Interviewer: What is the target, and where does the antibody sit?

Designer: It is a 3D domain-containing protein from Eubacterium sp., possibly just one domain of it. The site is mostly loops, with some strand and helix. Every structure and binding outcome here is predicted, not measured.

Interviewer: The target sequence is: MKKDNKTDKFKAKKKSKKKSKKKKQKKLIGNFKITAYCIHGRTASGTTTTANRTIAADPSVLPYGTEVVINGRTYVVEDTGGAIKNNRIDIYMSTYDEAIQWGVKNVDVYYAK

The starting antibody Fv is: VH: QVQLVQSGAEVKKPGSSVKVSCKASGGSFRYFPVSWVRQAPGQGLEWMGWIIAVLGRPNYAQKFQGRVIITADESSNTAYMELNSLKSEDTAVYYCAKIHSLIDPDDPNTVALFLDIWGQGTMVTVSS VL: DIVLTQTPLSLPVSLGDQASISCRSSQSLLYSNGNSYLHWYLQKPGQSPKLLIYKVSNRASGVPDRFSGSGSGTDFTLKISRVEAEDLGVYFCSQGDDDMVFTFGAGTKLELK

Predicted starting complex, target first:
């Protein structure tokens, strides 16, 4: 009478083997308190603030030029200041509205490698 | 609607220091740099330095390097300029001003930078 | 170092006159985008300076259309088509570079004859 309407996505069987592939782990640097700023100009390292690239960090923790991943996007440490110490990062954003929308987040940060 | 209100006039002796405050309302120093500019009596405007408060990063005009300290306190929304080793030629009105960064709509990699909001000024008189 | 030279340093006028103030830069302020980033401030007697014109020709909020700015590169002009009593004071040209270093002209005092 009543039949099961089942599309067999199975498979199952299969194959299995290919997924044991080793996966290169991203190297965790740590958890950082991350805010945003929208002040355009020359950075402390001599570059120009650039959206989707520039972050401010403590150079004793993350030297200038270090590439990091934050929420899936790669950034470069190019800026700093006396308020940016230890586990603090400030992401440069080109507009006030973007900086406000970011807010304050505690985020795991990885080397980009 | 940002407003900048500065501390009151001061009379100082040569060799002493002065610290002028600049409190913002209607906006946070987190989102704009503050510049300090002075004007000697009957003279023009002279840029002294700025601070990016959110980074805690100041920059000083070469003339004042070593004598000026510019700081900010985000919790009180107040910037400070301290000028040390005062001389009679430091007699001036000292202004804080908001640095506005206007992205050029024709070239988003370039901004126009100007001082759009000024404090009322603080007269500092240095006399022996 | 950029030097801004204003002429004249004193401009006596009668109310209703046209007035013209020149600002010359020691180095070109022209960017590859074709824009120059020169600004004008007005300091009325007993007051702090106020922004009048930004980016050569754009009037700040509340500035009447009798004020106009023009120029490019090294030569800039501020014009007042019909001077009114509230226009009296000292006019400064200024520029801010990518390091937020500001320079000012010496000022032009607009005063009654």
């Amino acid at each position: 009478m009543k039949k099961d309407n089942k599309t067999d996505k199975f498979k199952a069987k299969k194959k299995s083997k290919k997924k044991s592939k080793k996966k290169k782990q991203k190297k965790l640097i740590g958890n950082f308190k991350i805010t945003a700023y929208c002040i355009h100009g020359r950075t402390a390292s001599g570059t120009t603030t650039t959206a989707n690239r520039t972050i401010a960090a403590d150079p004793s923790v993350l030297p200038y030029g270090t590439e990091v991943v934050i929420n899936g996007r790669t950034y470069v440490v190019e800026d700093t200041g006396g308020a940016i110490k230890n586990n603090r990062i400030d992401i440069y954003m080109s507009t006030y509205d973007e900086a406000i929308q970011w807010g304050v987040k505690n985020v795991d940060v990885y080397y980009a490698k | 609607q940002v407003q900048l209100v500065q501390s009151g006039a001061e009379v100082k002796k040569p060799g002493s220091s002065v610290k002028v405050s600049c409190k913002a309302s209607g906006g946070s120093f987190r989102y704009f740099p503050v510049s300090w500019v002075r004007q000697a009596p009957g003279q023009g405007l002279e840029w002294m330095g700025w601070i990016i408060a959110v980074l805690g990063r100041p920059n000083y005009a070469q003339k004042f390097q070593g004598r000026v300290i510019i700081t900010a306190d985000e919790s009180s929304n107040t910037a400070y300029m301290e000028l040390n080793s005062l001389k009679s030629e430091d007699t001036a009105v000292y202004y804080c001003a908001k640095i506005h960064s206007l992205i050029d709509p024709d070239d988003p990699n370039t901004v126009a930078l100007f001082l759009d909001i000024w404090g009322q000024g603080t007269m500092v008189t240095v006399s022996s | 170092d950029i030097v801004l030279t204003q002429t004249p340093l004193s401009l006596p006028v009668s109310l209703g006159d046209q007035a013209s103030i020149s600002c010359r830069s020691s180095q070109s302020l022209l960017y590859s985008n074709g824009n120059s980033y020169l600004h004008w401030y007005l300091q009325k007697p007993g007051q702090s300076p106020k922004l009048l014109i930004y980016k050569v020709s754009n009037r700040a909020s509340g500035v009447p259309d009798r004020f106009s700015g023009s120029g490019s590169g090294t030569d800039f002009t501020l014009k007042i088509s019909r001077v009114e009593a509230e226009d009296l004071g000292v006019y400064f040209c200024s520029q801010g570079d990518d390091d937020m270093v500001f320079t000012f002209g010496a000022g032009t005092k607009l005063e009654l004859k």

How do we name residues?

Designer: H: marks the antibody's heavy chain and L: its light chain, while target residues have no prefix. Numbering is sequential along each chain. Each mutant is made from, and compared with, the best design so far.

Interviewer: What does H:tyrosine 31 to tryptophan do, in CDR-H1?

Designer: Predicted binding is improved, and the edit stays. Both rings lie against Cys38, Tyr96, Ala99 and Ile100, but the larger indole may cover this hydrophobic patch more fully. Next door, H:Arg30 stops packing against Thr35 and no longer sits near the like-charged Arg88.

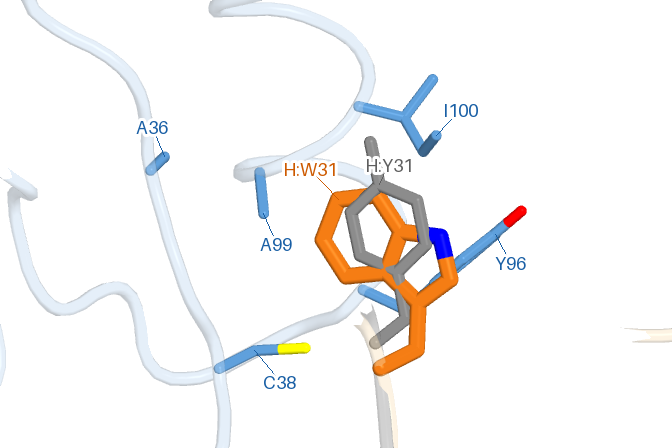
H:tyrosine 31 to tryptophan, with the old side chain gray, the new one orange, and target residues Cys38, Tyr96, Ala99 and Ile100 blue. Only one of the repeated predictions is pictured each time, with dashes for its possible hydrogen bonds; the text goes by what most predictions agree on, which may be fewer bonds.

Interviewer: And H:isoleucine 52 to serine, in CDR-H2?

Designer: This mutant is predicted to bind far worse. Isoleucine rests on Ile39, which the small, polar serine hardly reaches. H:Ile103 gains contact with Ser94, but H:Trp31 leaves Cys38, H:Val54 leaves Tyr37, and H:Leu55 loses its backbone hydrogen bond to Ala83.

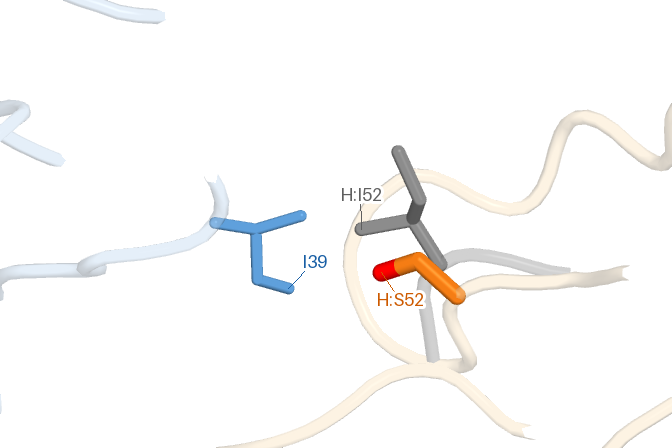
H:isoleucine 52 to serine, beside Ile39.

Interviewer: What about H:arginine 30 to leucine, H:phenylalanine 32 to tryptophan and H:leucine 55 to phenylalanine together?

Designer: Predicted binding is sharply reduced, and no reliable complex emerges. Before the edits, H:Arg30 bonds to Thr35, Ala36 and Asp90, and H:Phe32 grazes Ile39. In CDR-H2, H:Leu55 nestles against Tyr37, Ile84 and Asp90, with backbone hydrogen bonds to Gly82 and Ala83. This mutant cannot tell us which edit is responsible.

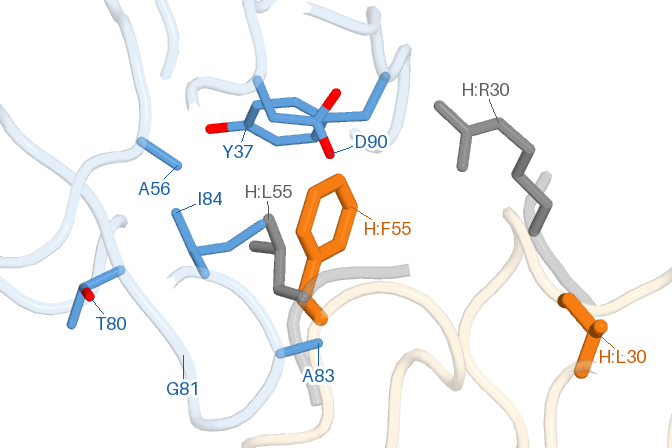
H:leucine 55 to phenylalanine and H:arginine 30 to leucine, overlaid on the earlier pose near Tyr37, Ile84 and Asp90.

Interviewer: How does H:arginine 30 to threonine fare alone?

Designer: It is predicted to bind much worse, with its placement uncertain. Arginine forms a salt bridge with Asp90 and hydrogen bonds to Thr35 and the Ala36 backbone. Threonine is neutral and probably too short to replace them.

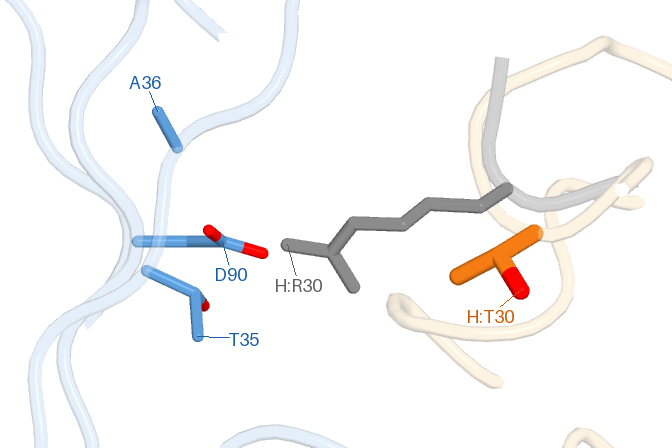
H:arginine 30 to threonine, overlaid on the earlier pose near Thr35, Ala36 and Asp90.

Interviewer: What happens with H:isoleucine 52 to valine?

Designer: Predicted binding is reduced, though less than with serine. Valine only brushes Ile39, and H:Arg30 loses its hydrogen bond to Thr35. Hydrophobic character seems insufficient without isoleucine's extra carbon of reach.

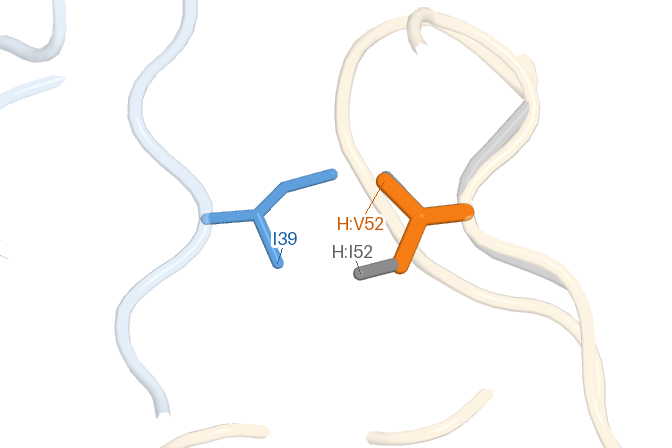
H:isoleucine 52 to valine, next to Ile39.

Interviewer: And H:leucine 113 to tyrosine, in CDR-H3?

Designer: The mutant is predicted to bind better and becomes the best design so far. Leucine has no consistent target contact, whereas tyrosine hydrogen bonds to the His40 backbone. Its length and hydroxyl plausibly put an idle position to use.

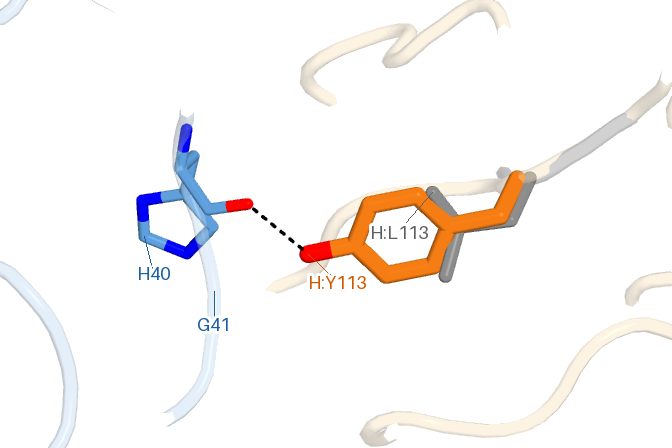
H:leucine 113 to tyrosine, with His40 and Gly41.

Interviewer: What comes of H:leucine 55 to isoleucine?

Designer: Predicted binding is greatly reduced, with no trustworthy arrangement of the complex. Isoleucine is the same size but branches closer to the backbone. That may spoil leucine's fit against Tyr37 and Ile84, or the backbone bonds to Gly82 and Ala83.

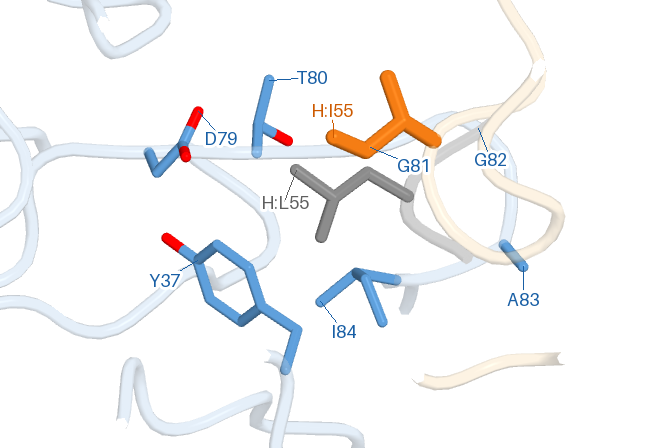
H:leucine 55 to isoleucine, among Tyr37, Gly82, Ala83 and Ile84.

Interviewer: What of H:valine 111 to phenylalanine, in CDR-H3?

Designer: Predicted binding is essentially unchanged, so valine stays. The ring keeps valine's contact with His40 and adds Gly41, while L:Asp98 gains a salt bridge to Arg42. The extra contacts bring no evident benefit.

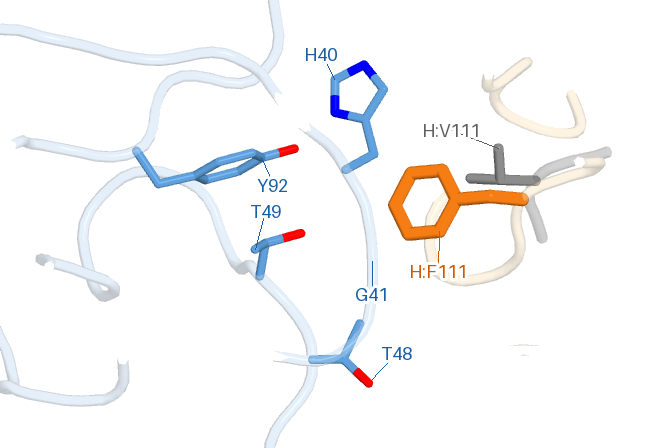
H:valine 111 to phenylalanine, near His40 and Gly41.

Interviewer: And H:leucine 55 to alanine?

Designer: It is predicted to bind far worse, and the antibody finds no dependable position. A lone methyl group probably leaves empty the space leucine fills between Tyr37, Ile84 and Asp90.

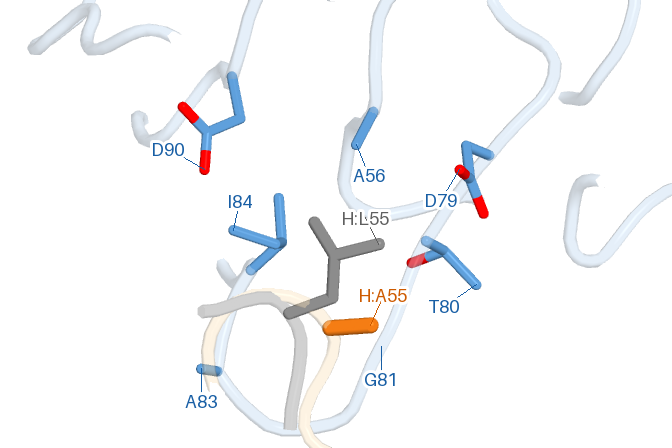
H:leucine 55 to alanine, overlaid on the earlier pose near Ala83, Ile84 and Asp90.

Interviewer: What does H:arginine 57 to asparagine do, in CDR-H2?

Designer: Predicted binding is heavily reduced, leaving the docking unresolved. Arginine lies on Ala44, forms a salt bridge with Asp79, and hydrogen bonds to the backbones of Arg42 and Thr80. Asparagine lacks the charge and likely the reach for this network.

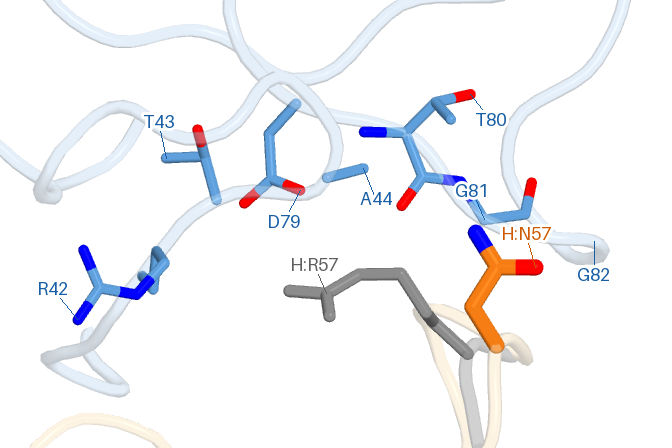
H:arginine 57 to asparagine, overlaid on the earlier pose near Arg42, Ala44, Asp79 and Thr80.

Interviewer: And H:arginine 57 to lysine?

Designer: This too is predicted to bind much worse, without a settled pose. Lysine keeps the charge, so the site appears to need arginine's broad guanidinium group, which can engage Asp79 and both backbone partners at once.

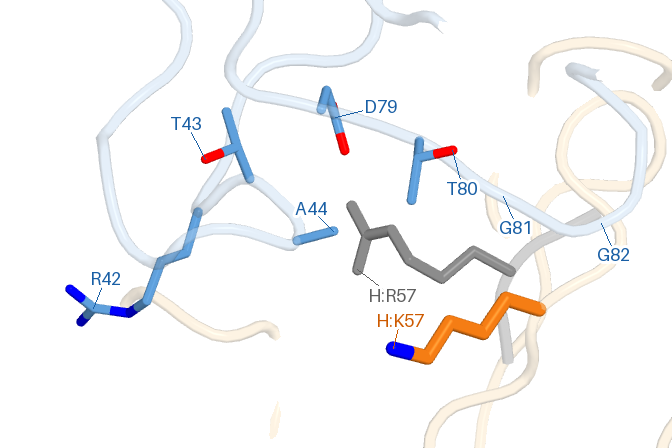
H:arginine 57 to lysine, overlaid on the earlier pose by Arg42, Asp79 and Thr80.

Interviewer: How about combining H:leucine 102 to glutamate, H:valine 111 to phenylalanine and L:aspartate 98 to serine?

Designer: Predicted binding is improved, and all three edits carry forward. In CDR-H3, position 102 makes no lasting target contact either way, while H:Phe111 extends beyond His40 to Gly41 and Thr48. In CDR-L3, L:Ser98 hydrogen bonds to Arg42, which the aspartate scarcely meets. H:Ile103 also gains His40 and Ser94, and H:Asn109 gains Thr48. CDR-H3 may be seated more snugly, but no single edit earns the credit, and phenylalanine alone makes little difference.

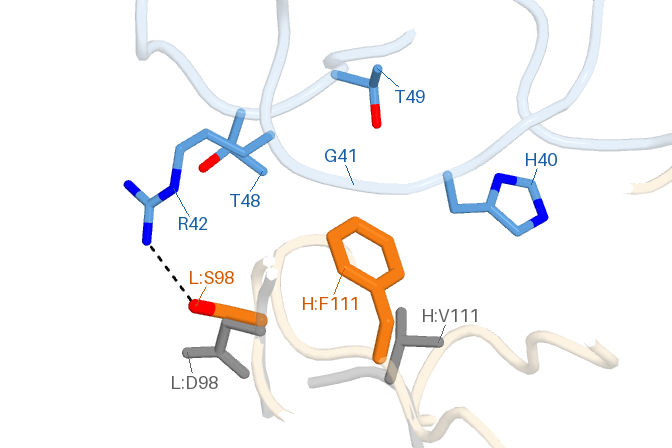
H:valine 111 to phenylalanine and L:aspartate 98 to serine, with His40, Gly41, Arg42 and Thr48.

Interviewer: What happens with H:leucine 55 to aspartate?

Designer: Predicted binding is steeply reduced, and no convincing complex forms. A carboxylate would replace leucine's hydrophobic contact with Tyr37 and Ile84, and might repel Asp90.

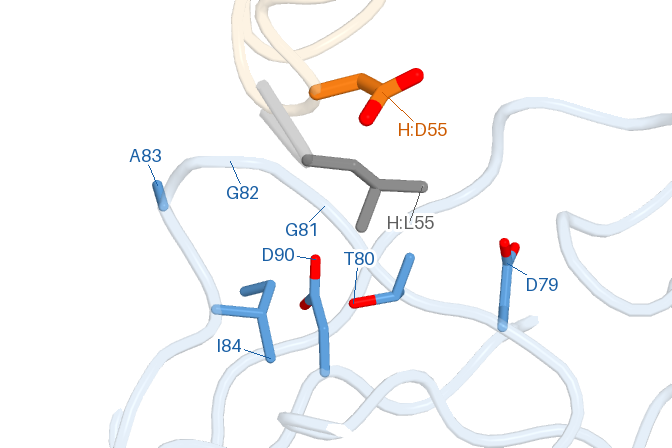
H:leucine 55 to aspartate, near Asp79, Ile84 and Asp90.

Interviewer: And H:isoleucine 52 to glycine?

Designer: The mutant is predicted to bind far worse, and its orientation is uncertain. Glycine offers Ile39 no side chain and may loosen the loop. As with serine and valine, lost reach is a likely cause.

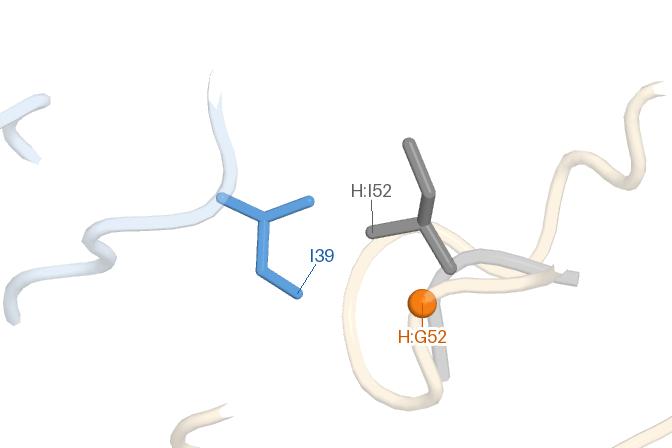
H:isoleucine 52 to glycine, facing Ile39.

Interviewer: What about H:glycine 56 to tyrosine, in CDR-H2?

Designer: Predicted binding is about the same, so glycine stays. The backbone hydrogen bond to Gly82 persists, and the ring settles against Gly82 and Ala83. There seems to be room for it, but little to gain.

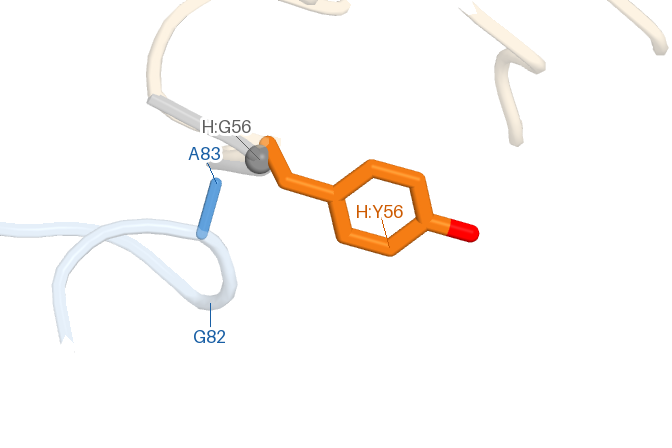
H:glycine 56 to tyrosine, alongside Gly82 and Ala83.

Interviewer: And H:leucine 55 to tyrosine?

Designer: It is predicted to bind much worse, with no credible docking. The ring may be too bulky for leucine's niche by Tyr37 and Ile84. Since smaller, charged and differently branched residues also fare poorly, shape probably matters closely here.

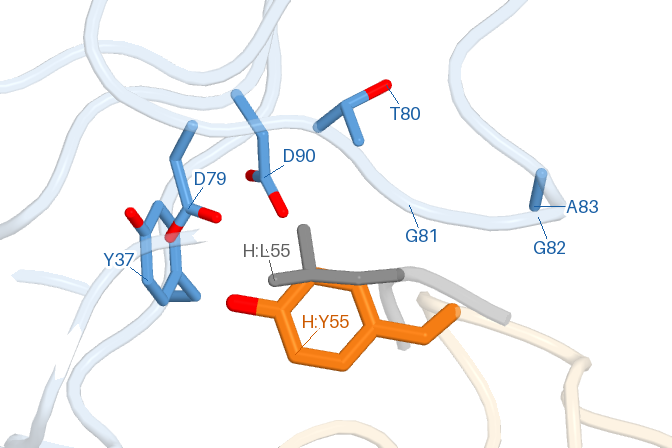
H:leucine 55 to tyrosine, near Tyr37, Gly82, Ala83 and Asp90.

Interviewer: Which design is best overall?

Designer: The one with H:Trp31, H:Glu102, H:Phe111, H:Tyr113 and L:Ser98. It is predicted to bind far better than the start, with a confidently modelled interface. Its sequence is: VH: QVQLVQSGAEVKKPGSSVKVSCKASGGSFRWFPVSWVRQAPGQGLEWMGWIIAVLGRPNYAQKFQGRVIITADESSNTAYMELNSLKSEDTAVYYCAKIHSEIDPDDPNTFAYFLDIWGQGTMVTVSS VL: DIVLTQTPLSLPVSLGDQASISCRSSQSLLYSNGNSYLHWYLQKPGQSPKLLIYKVSNRASGVPDRFSGSGSGTDFTLKISRVEAEDLGVYFCSQGDSDMVFTFGAGTKLELK

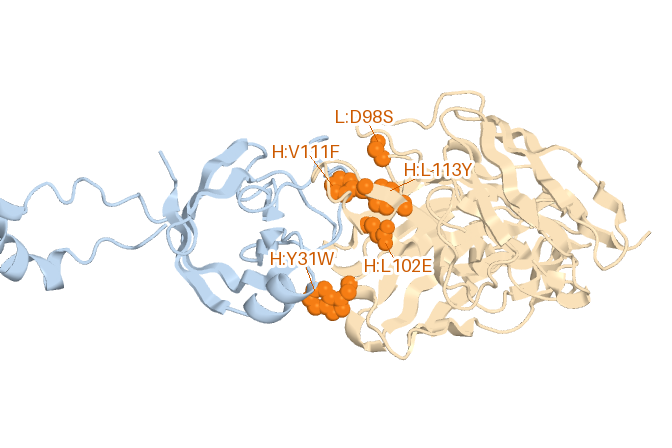
The final complex, with the target pale blue, the antibody pale orange, and side chains differing from the start as orange spheres.

Interviewer: So what does this target want from a binder?

Designer: The predictions favor arginines at H:30 and H:57, pairing with Asp90 and Asp79 and bonding to nearby backbone. They favor leucine at H:55 against Tyr37 and Ile84, and isoleucine at H:52 to reach Ile39. Tryptophan suits H:31, on the patch around Tyr96, and tyrosine suits H:113, bonding to the His40 backbone. H:Glu102, H:Phe111 and L:Ser98 are supported only as a set, alongside the salt bridge from L:Asp99 to Arg42.

They argue against shortening H:52, reshaping H:55 or replacing either arginine, even with lysine at H:57. An aromatic ring added on its own at H:56 or H:111 makes more contact without improving predicted binding.